Substitutions in a nanobody designed against a Rap1a domain protein

The target is a Rap1a immunity protein domain-containing protein from Ruegeria.

Target sequence: MRWGSAAAGLLMLVLATPGMVQPAHSGTGLTTGEYKATCALTDDGVPDFCVGYVQAVIDFASITGRACIPDGMPADDVSIVVEAATFDKIGTPGFPSSQPAVTMVLAAINSLFPCDR

Starting nanobody, numbered sequentially along the chain: QVQLVESGGGSVQAGGSLRLSCAASGTIRNIKAMGWFRQAPGKEREGVAALFTYEGITYYADSVKGRFTVSLDNAKNTVYLQMNSLKPEDTALYYCAAALSLSRRPLAPGEYDYWGQGTQVTVSA

Here is the predicted structure of the unmutated complex.
Amino acid sequence: MRWGSAAAGLLMLVLATPGMVQPAHSGTGLTTGEYKATCALTDDGVPDFCVGYVQAVIDFASITGRACIPDGMPADDVSIVVEAATFDKIGTPGFPSSQPAVTMVLAAINSLFPCDR
Amino acid sequence: QVQLVESGGGSVQAGGSLRLSCAASGTIRNIKAMGWFRQAPGKEREGVAALFTYEGITYYADSVKGRFTVSLDNAKNTVYLQMNSLKPEDTALYYCAAALSLSRRPLAPGEYDYWGQGTQVTVSA
Repeated sequence: MRWGSAAAGLLMLVLATPGMVQPAHSGTGLTTGEYKATCALTDDGVPDFCVGYVQAVIDFASITGRACIPDGMPADDVSIVVEAATFDKIGTPGFPSSQPAVTMVLAAINSLFPCDR
Repeated sequence: QVQLVESGGGSVQAGGSLRLSCAASGTIRNIKAMGWFRQAPGKEREGVAALFTYEGITYYADSVKGRFTVSLDNAKNTVYLQMNSLKPEDTALYYCAAALSLSRRPLAPGEYDYWGQGTQVTVSA
């Protein structure tokens, strides 16, 4: 069980977890594999869940100063480009499907809307 | 108003390559997406590739991924479609299109506001 060594190292959110523990992923939300399967573009667009998921990450990144979104950019445009960039990153070979999807969305946001500092 | 003019179509043998060009003119500053579409006889027009002008994000139909590349030259206001490893199934009239709004369905023809006249691509076995 790698928990004792790796999980603790993160002070990150473990807290995340209520219940502890832990094969594929424990107590955390959507995985990258689940996001890829659920949120792929189809002729009907993307499910409302997927739009809301990405928008929440955008809001968090913006409010916490992790992203710098241009003032004149419409909110729909922001979410559309973040969704597209997230799928581009997920399509790259070598990303583990068990990684939390939020990390991919944040990576896309950081690529599209860096703060110049 | 936006005008789109395609060029670069022609005939080629299977396995060959072609590069299509789409020159845009008019009030092009408001274009947020460009797309390439194709229509074979008796079939519906289908999306082939698209590009958002913000950050150059691209989309491809599954049937052309790895073979076709869409790109934008801002200095010439021209979008290209590089088509490699062509197959007889790629034979169609190819259209360039432009959109004033971004869409979550970038390969859907209904999301595009301006269209070119088309250029024919013919791939022989």

All structures and changes in binding here are computed, not measured.

Note on the first step, Ser103Asp with Arg104Lys in CDR3: predicted binding drops sharply. Binder Arg104 originally lies against target Val46, Val51 and Ile80, hydrogen-bonds to Ser79 and forms a salt bridge with Glu83, while binder Ser103 grazes Ile80. The variant cannot be placed reliably, so its contacts are unknown. Lysine may lack arginine's reach, or aspartate may suit this acidic surface poorly.

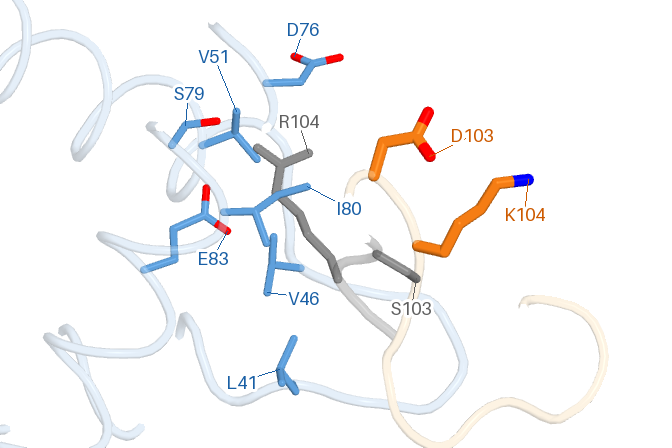
Arg104Lys and Ser103Asp laid onto the earlier pose near target Ser79, Ile80 and Glu83, with old side chains gray, new ones orange and target residues blue. Throughout, dashed lines are the polar contacts of just the one model drawn; some don't hold up in repeat predictions, and the text doesn't count them.

The Arg105Leu and Pro106Val substitutions are roughly neutral for predicted affinity. Binder residue 105 trades a hydrogen bond to the backbone of target Asp43 for contact with Asp44, and Val106 only brushes target Leu41, where proline rested. These loop contacts seem adaptable. The starting design remains the running best.

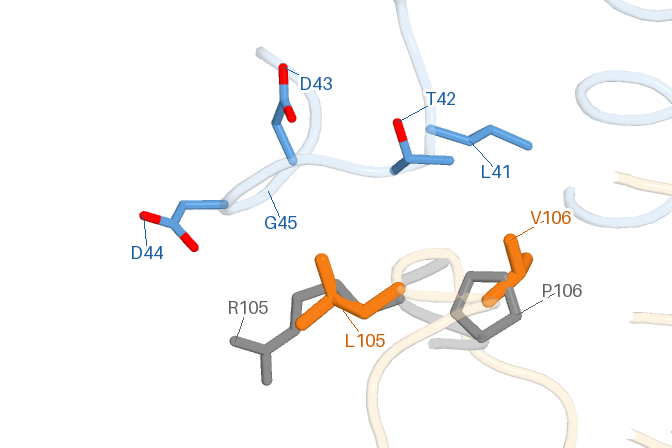
Arg105Leu and Pro106Val beside target Leu41 through Gly45.

Should the binder carry Glu55Phe and Leu102Glu, its affinity is expected to fall. In CDR2, Phe55 extends glutamate's contact with target Leu112 to Met73, Val81 and Phe113, partly replacing binder Tyr54. However, Glu102 puts a negative charge near target Asp77, where leucine lay against Asp77 and Ile80. Repulsion plausibly outweighs any hydrophobic gain.

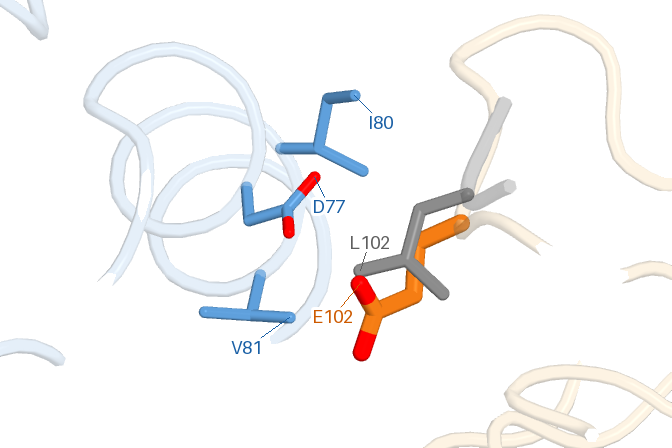
Leu102Glu with target Asp77, Ile80 and Val81.

Note on Glu55Trp with Ser101Arg: modelled binding goes up. The pose shifts, and Trp55 covers target Met73, Val81, Leu112 and Phe113, as phenylalanine did, this time with binder Leu102 intact. Neither serine nor arginine at binder position 101 makes a lasting contact. A large ring on this nonpolar patch is the likelier explanation, though added positive charge could help. Both substitutions enter the running best.

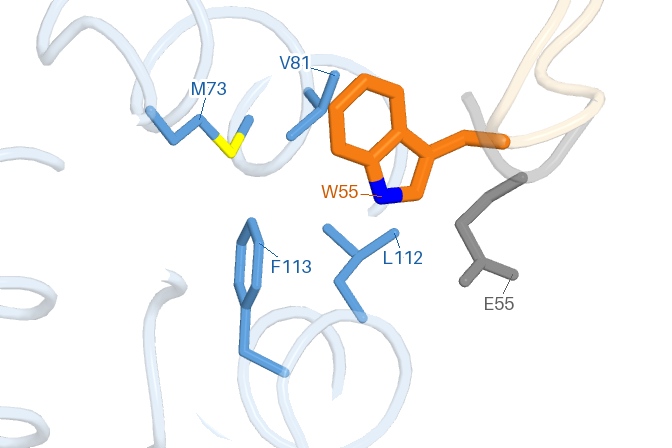
Glu55Trp with target Met73, Val81, Leu112 and Phe113.

The Lys32Val and Arg105Asn substitutions reduce predicted affinity. In CDR1, valine gives up lysine's salt bridge with target Asp77 and finds no steady partner. The pose moves, and Asn105 meets target Leu41, whereas arginine lay along Asp44 and Gly45. Removing two positive charges facing an acidic target may be the cost, and the pair is dropped.

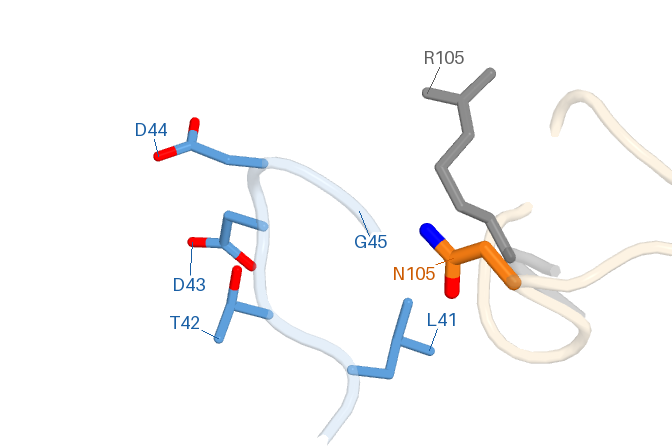
Arg105Asn beside target Leu41 through Gly45.

Should the binder carry Trp55Asp and Ile57Ser, its computed affinity will fall. Asp55 retains only Leu112 of the target's nonpolar patch, and Ser57 skims target Ala84 and Ala85, where isoleucine sat against Val81 and Ala84. Binder Tyr54 moves onto the patch, but apparently cannot make up for replacing two hydrophobic side chains with small polar ones.

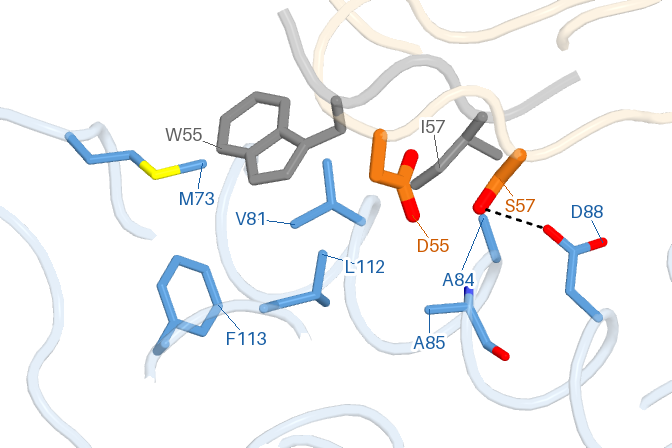
Trp55Asp and Ile57Ser near target Met73, Val81, Ala84, Leu112 and Phe113.

Note on Tyr59Leu with Leu102Gly: predicted binding goes down steeply. Binder residue 59 moves from target Leu41 to Ala84, while Gly102 leaves Asp77 and scarcely reaches Ile80. The pose changes, and binder Trp55 loses target Leu112. Glycine removes a side chain and adds flexibility, which may unsettle CDR3, although the lost ring at 59 could also matter.

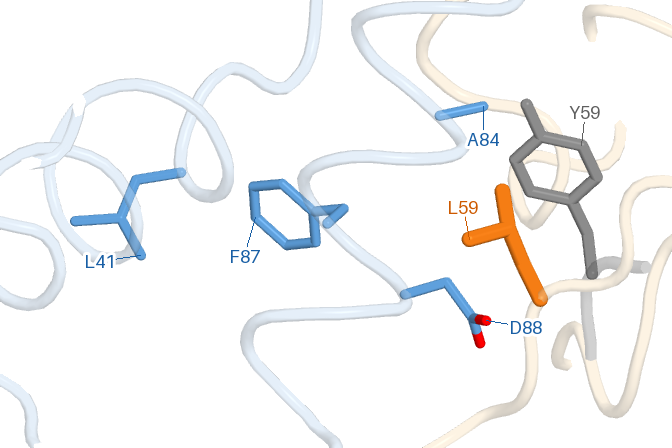
Tyr59Leu with target Leu41, Ala84, Phe87 and Asp88.

The Lys32Met and Tyr59Trp substitutions enhance modelled affinity. Met32 gives up the salt bridge and only grazes target Met73 and Asp77, while Trp59 rests on target Ala84 instead of Leu41. Binder Arg101 now reaches target Pro74 and Asp77, though binder Arg104 loses Val51 and Ser79. Arg101 may be taking over lysine's role, and a broad ring may cover the small alanine well. The pair joins the running best.

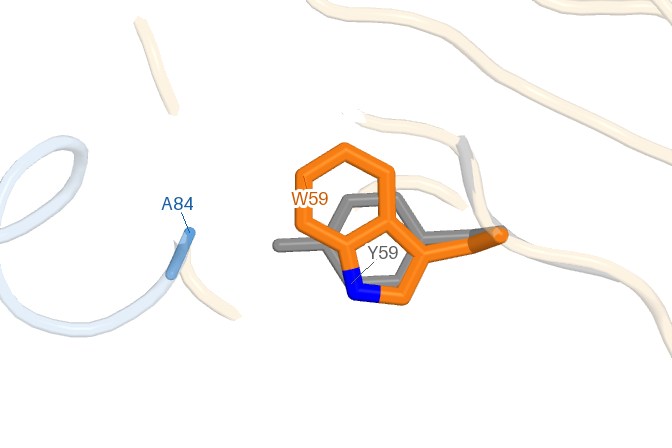
Tyr59Trp beside target Ala84, with the old binder laid onto the new pose.

Should the binder carry Ile31Met and Phe52Tyr, its predicted affinity will hold about steady. Binder residue 31 has no stable contact in either form. In a shifted pose, Tyr52 keeps phenylalanine's contact with target Val81 but loses Ile80. The added hydroxyl seems tolerated, and the running best is unchanged.

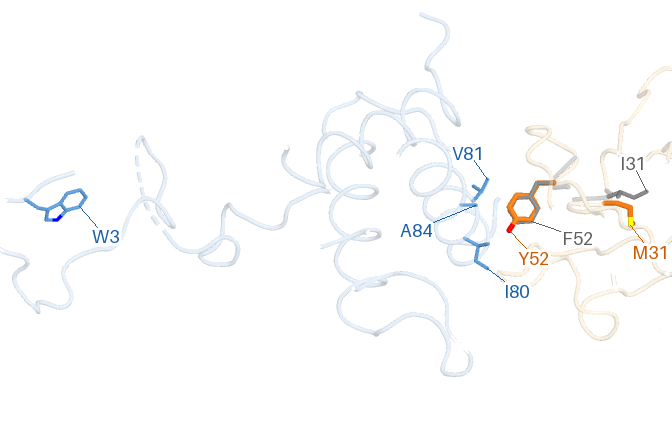
Phe52Tyr and Ile31Met with target Trp3, Ile80, Val81 and Ala84.

Note on Leu100Glu with Glu111Lys: computed binding goes up. Neither original CDR3 residue touches the target steadily; afterward, Glu100 just brushes target Asp77 and Lys111 stays clear. The contacts do not explain this gain. Both substitutions are carried into the running best.

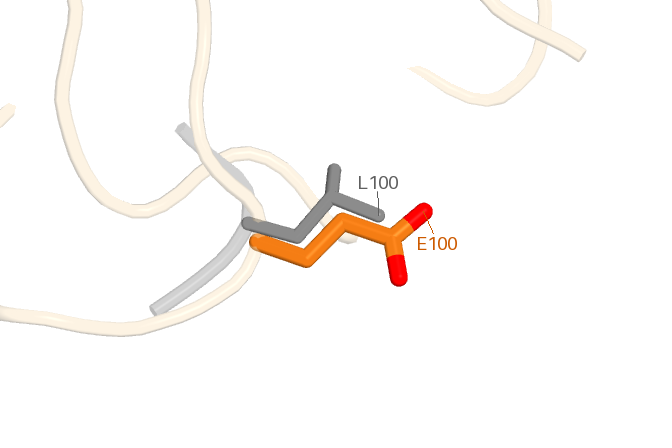
Leu100Glu, with no target residue close enough to be drawn.

The Ile57Trp and Arg105Phe substitutions greatly reduce predicted affinity. Trp57 adds target Val81 and Asp88 to isoleucine's Ala84 and Ala85, but the pose shifts and binder Trp55 loses both its contact with target Leu112 and a hydrogen bond to that residue's backbone. Phe105 lies along target Asp44 and Gly45, abandoning arginine's hold on Leu41 and the Thr42 backbone. The bulkier residue at 57 may crowd its neighbors, so a wider footprint need not help.

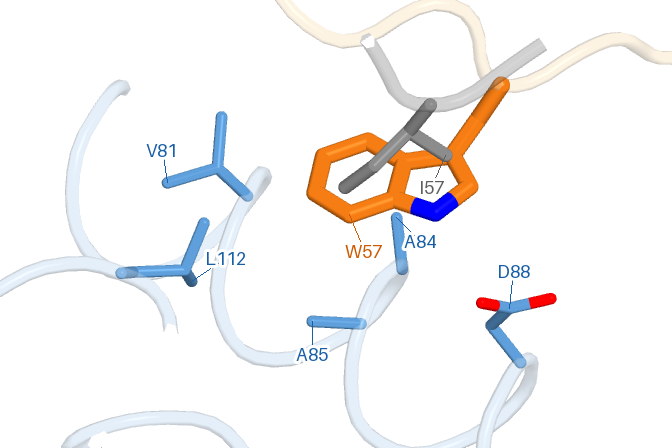
Ile57Trp with target Val81, Ala84, Ala85, Asp88 and Leu112.

Should the binder carry Met32Asn and Ile57Gln, its affinity is expected to fall. Asn32 loses methionine's light touch on target Met73, and Gln57 keeps target Ala84 but loses Ala85. Binder Trp55 again loses its hydrogen bond. Like serine earlier, polar glutamine may be a poor match for the alanine surface.

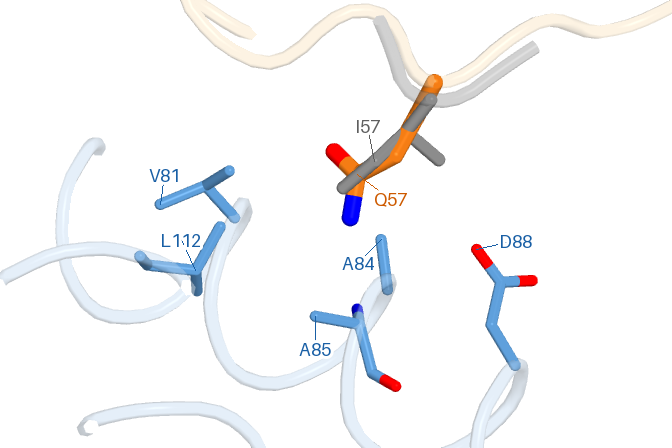
Ile57Gln with target Val81, Ala84, Ala85 and Leu112.

Note on Trp55Gln with Ser103Thr: modelled binding goes down heavily. Thr103 grazes target Ile80 just as serine does. Gln55, however, keeps only target Leu112, losing Met73, Val81, Phe113 and the hydrogen bond. Binder Tyr54 picks up target Pro70 and Phe113, yet the missing tryptophan ring remains the likely cause.

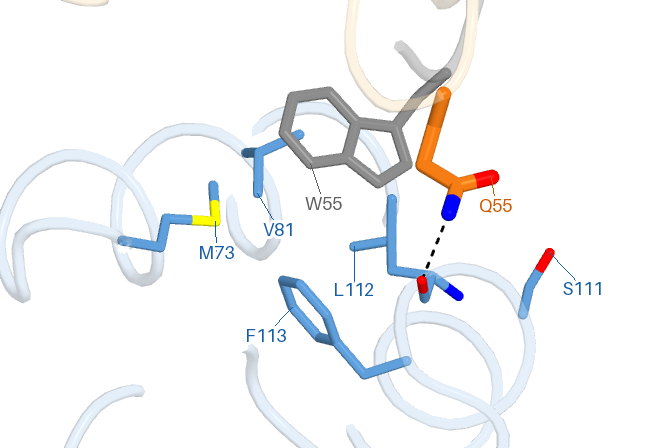
Trp55Gln with target Met73, Val81, Leu112 and Phe113.

The Phe52Leu and Arg105Leu substitutions strongly reduce computed affinity. Leu52 hardly reaches target Val81, where phenylalanine covered Ile80 and Val81. Leu105 only skims target Leu41 to Asp43, losing the bond to Thr42, and binder Trp55 loses its hydrogen bond too. Since Leu105 was tolerated earlier, suspicion falls on position 52, though the background has changed.

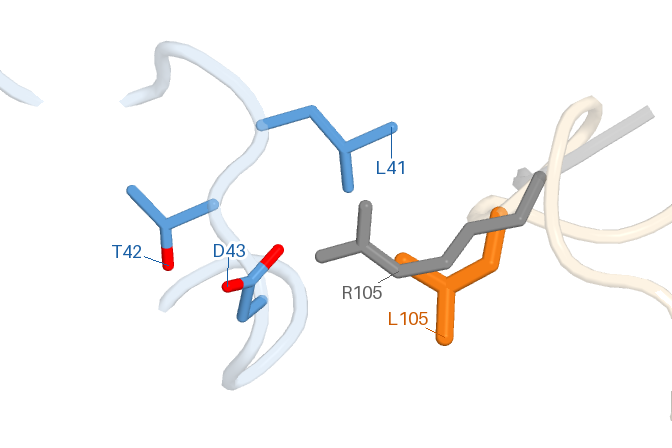
Arg105Leu with target Leu41, Thr42 and Asp43.

Should the binder carry Arg104Tyr and Arg105Val, its predicted affinity will fall a long way. Tyr104 adds target Val46 and Val51 to arginine's Leu41 and Ile80, but cannot form the salt bridge with Glu83. Val105 moves to target Asp43 and Asp44 without the Thr42 bond, and binder Trp55 loses some of its grip. Nonpolar contact seems a poor replacement for charge here.

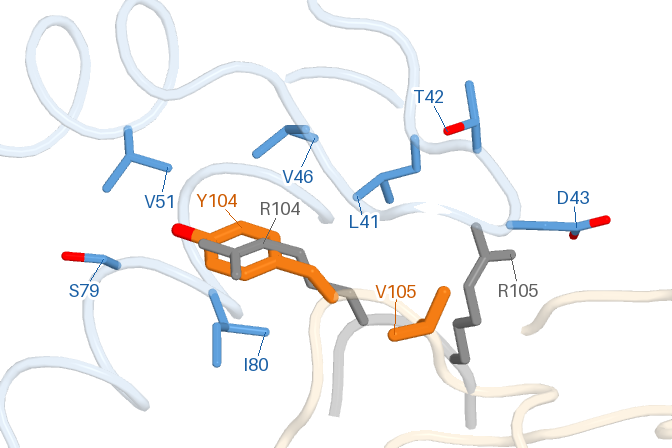
Arg104Tyr and Arg105Val near target Leu41, Asp43, Val46, Val51 and Ile80.

Note on Phe52Leu with Arg104Tyr: predicted binding goes down sharply. Leu52 again makes only glancing contact, here with target Val81 and Ala84, and Tyr104 again lacks the bridge to Glu83. In the shifted pose, binder Arg105 bonds to the backbone of target Asp43, while binder Trp55 loses Phe113 and its hydrogen bond. Keeping Arg105 does not rescue the pair, though neither substitution is tested alone.

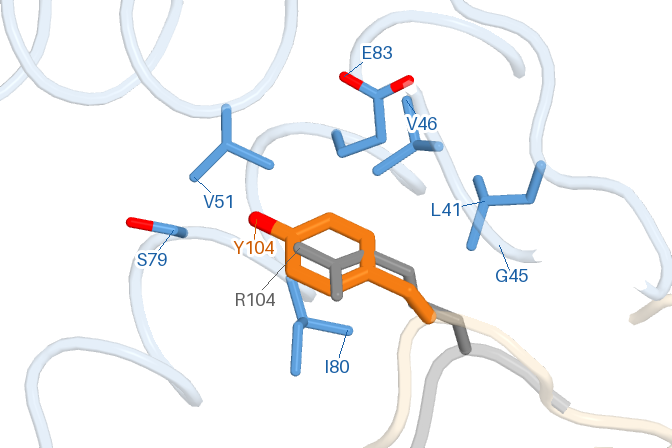
Arg104Tyr with target Leu41, Val46, Val51, Ile80 and Glu83.

The best design overall carries Lys32Met, Glu55Trp, Tyr59Trp, Leu100Glu, Ser101Arg and Glu111Lys. It is predicted to bind far better than the start, with a confidently modelled interface.

Final sequence: QVQLVESGGGSVQAGGSLRLSCAASGTIRNIMAMGWFRQAPGKEREGVAALFTYWGITWYADSVKGRFTVSLDNAKNTVYLQMNSLKPEDTALYYCAAAERLSRRPLAPGKYDYWGQGTQVTVSA

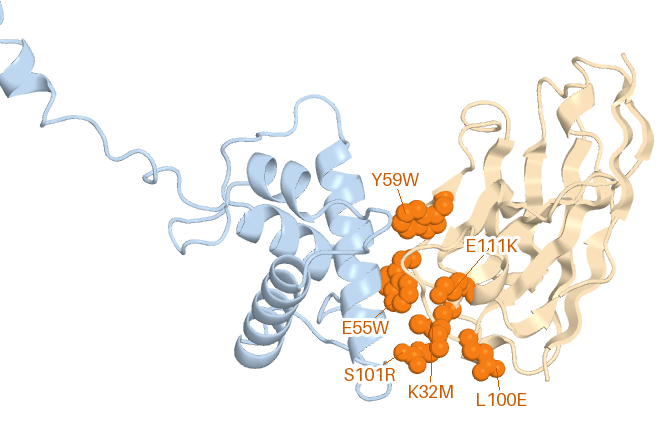
The final complex, with the target pale blue, the binder pale orange and side chains that differ from the start as orange spheres.

Because substitutions came in pairs, lessons about single positions are inferences. In CDR2, the predictions favor hydrophobic cover: Trp55 over target Met73, Val81, Leu112 and Phe113, an aromatic ring at 52 against Ile80 and Val81, moderately sized Ile57 on Ala84 and Ala85, and Trp59 on Ala84.

In CDR3, they favor arginines facing the target's acids, with binder Arg101 forming a salt bridge to Asp77 and binder Arg104 to Glu83. Between them, binder Leu102 lies against target Ile80 and Val81 and hydrogen-bonds to Asp77 through its backbone. Binder Arg105 holds target Leu41 and Thr42, though it appears more adaptable.

The predictions disfavor small or flexible polar residues at binder positions 55 and 57, tryptophan at 57, leucine at 52, glutamate or glycine at 102, and replacing Arg104.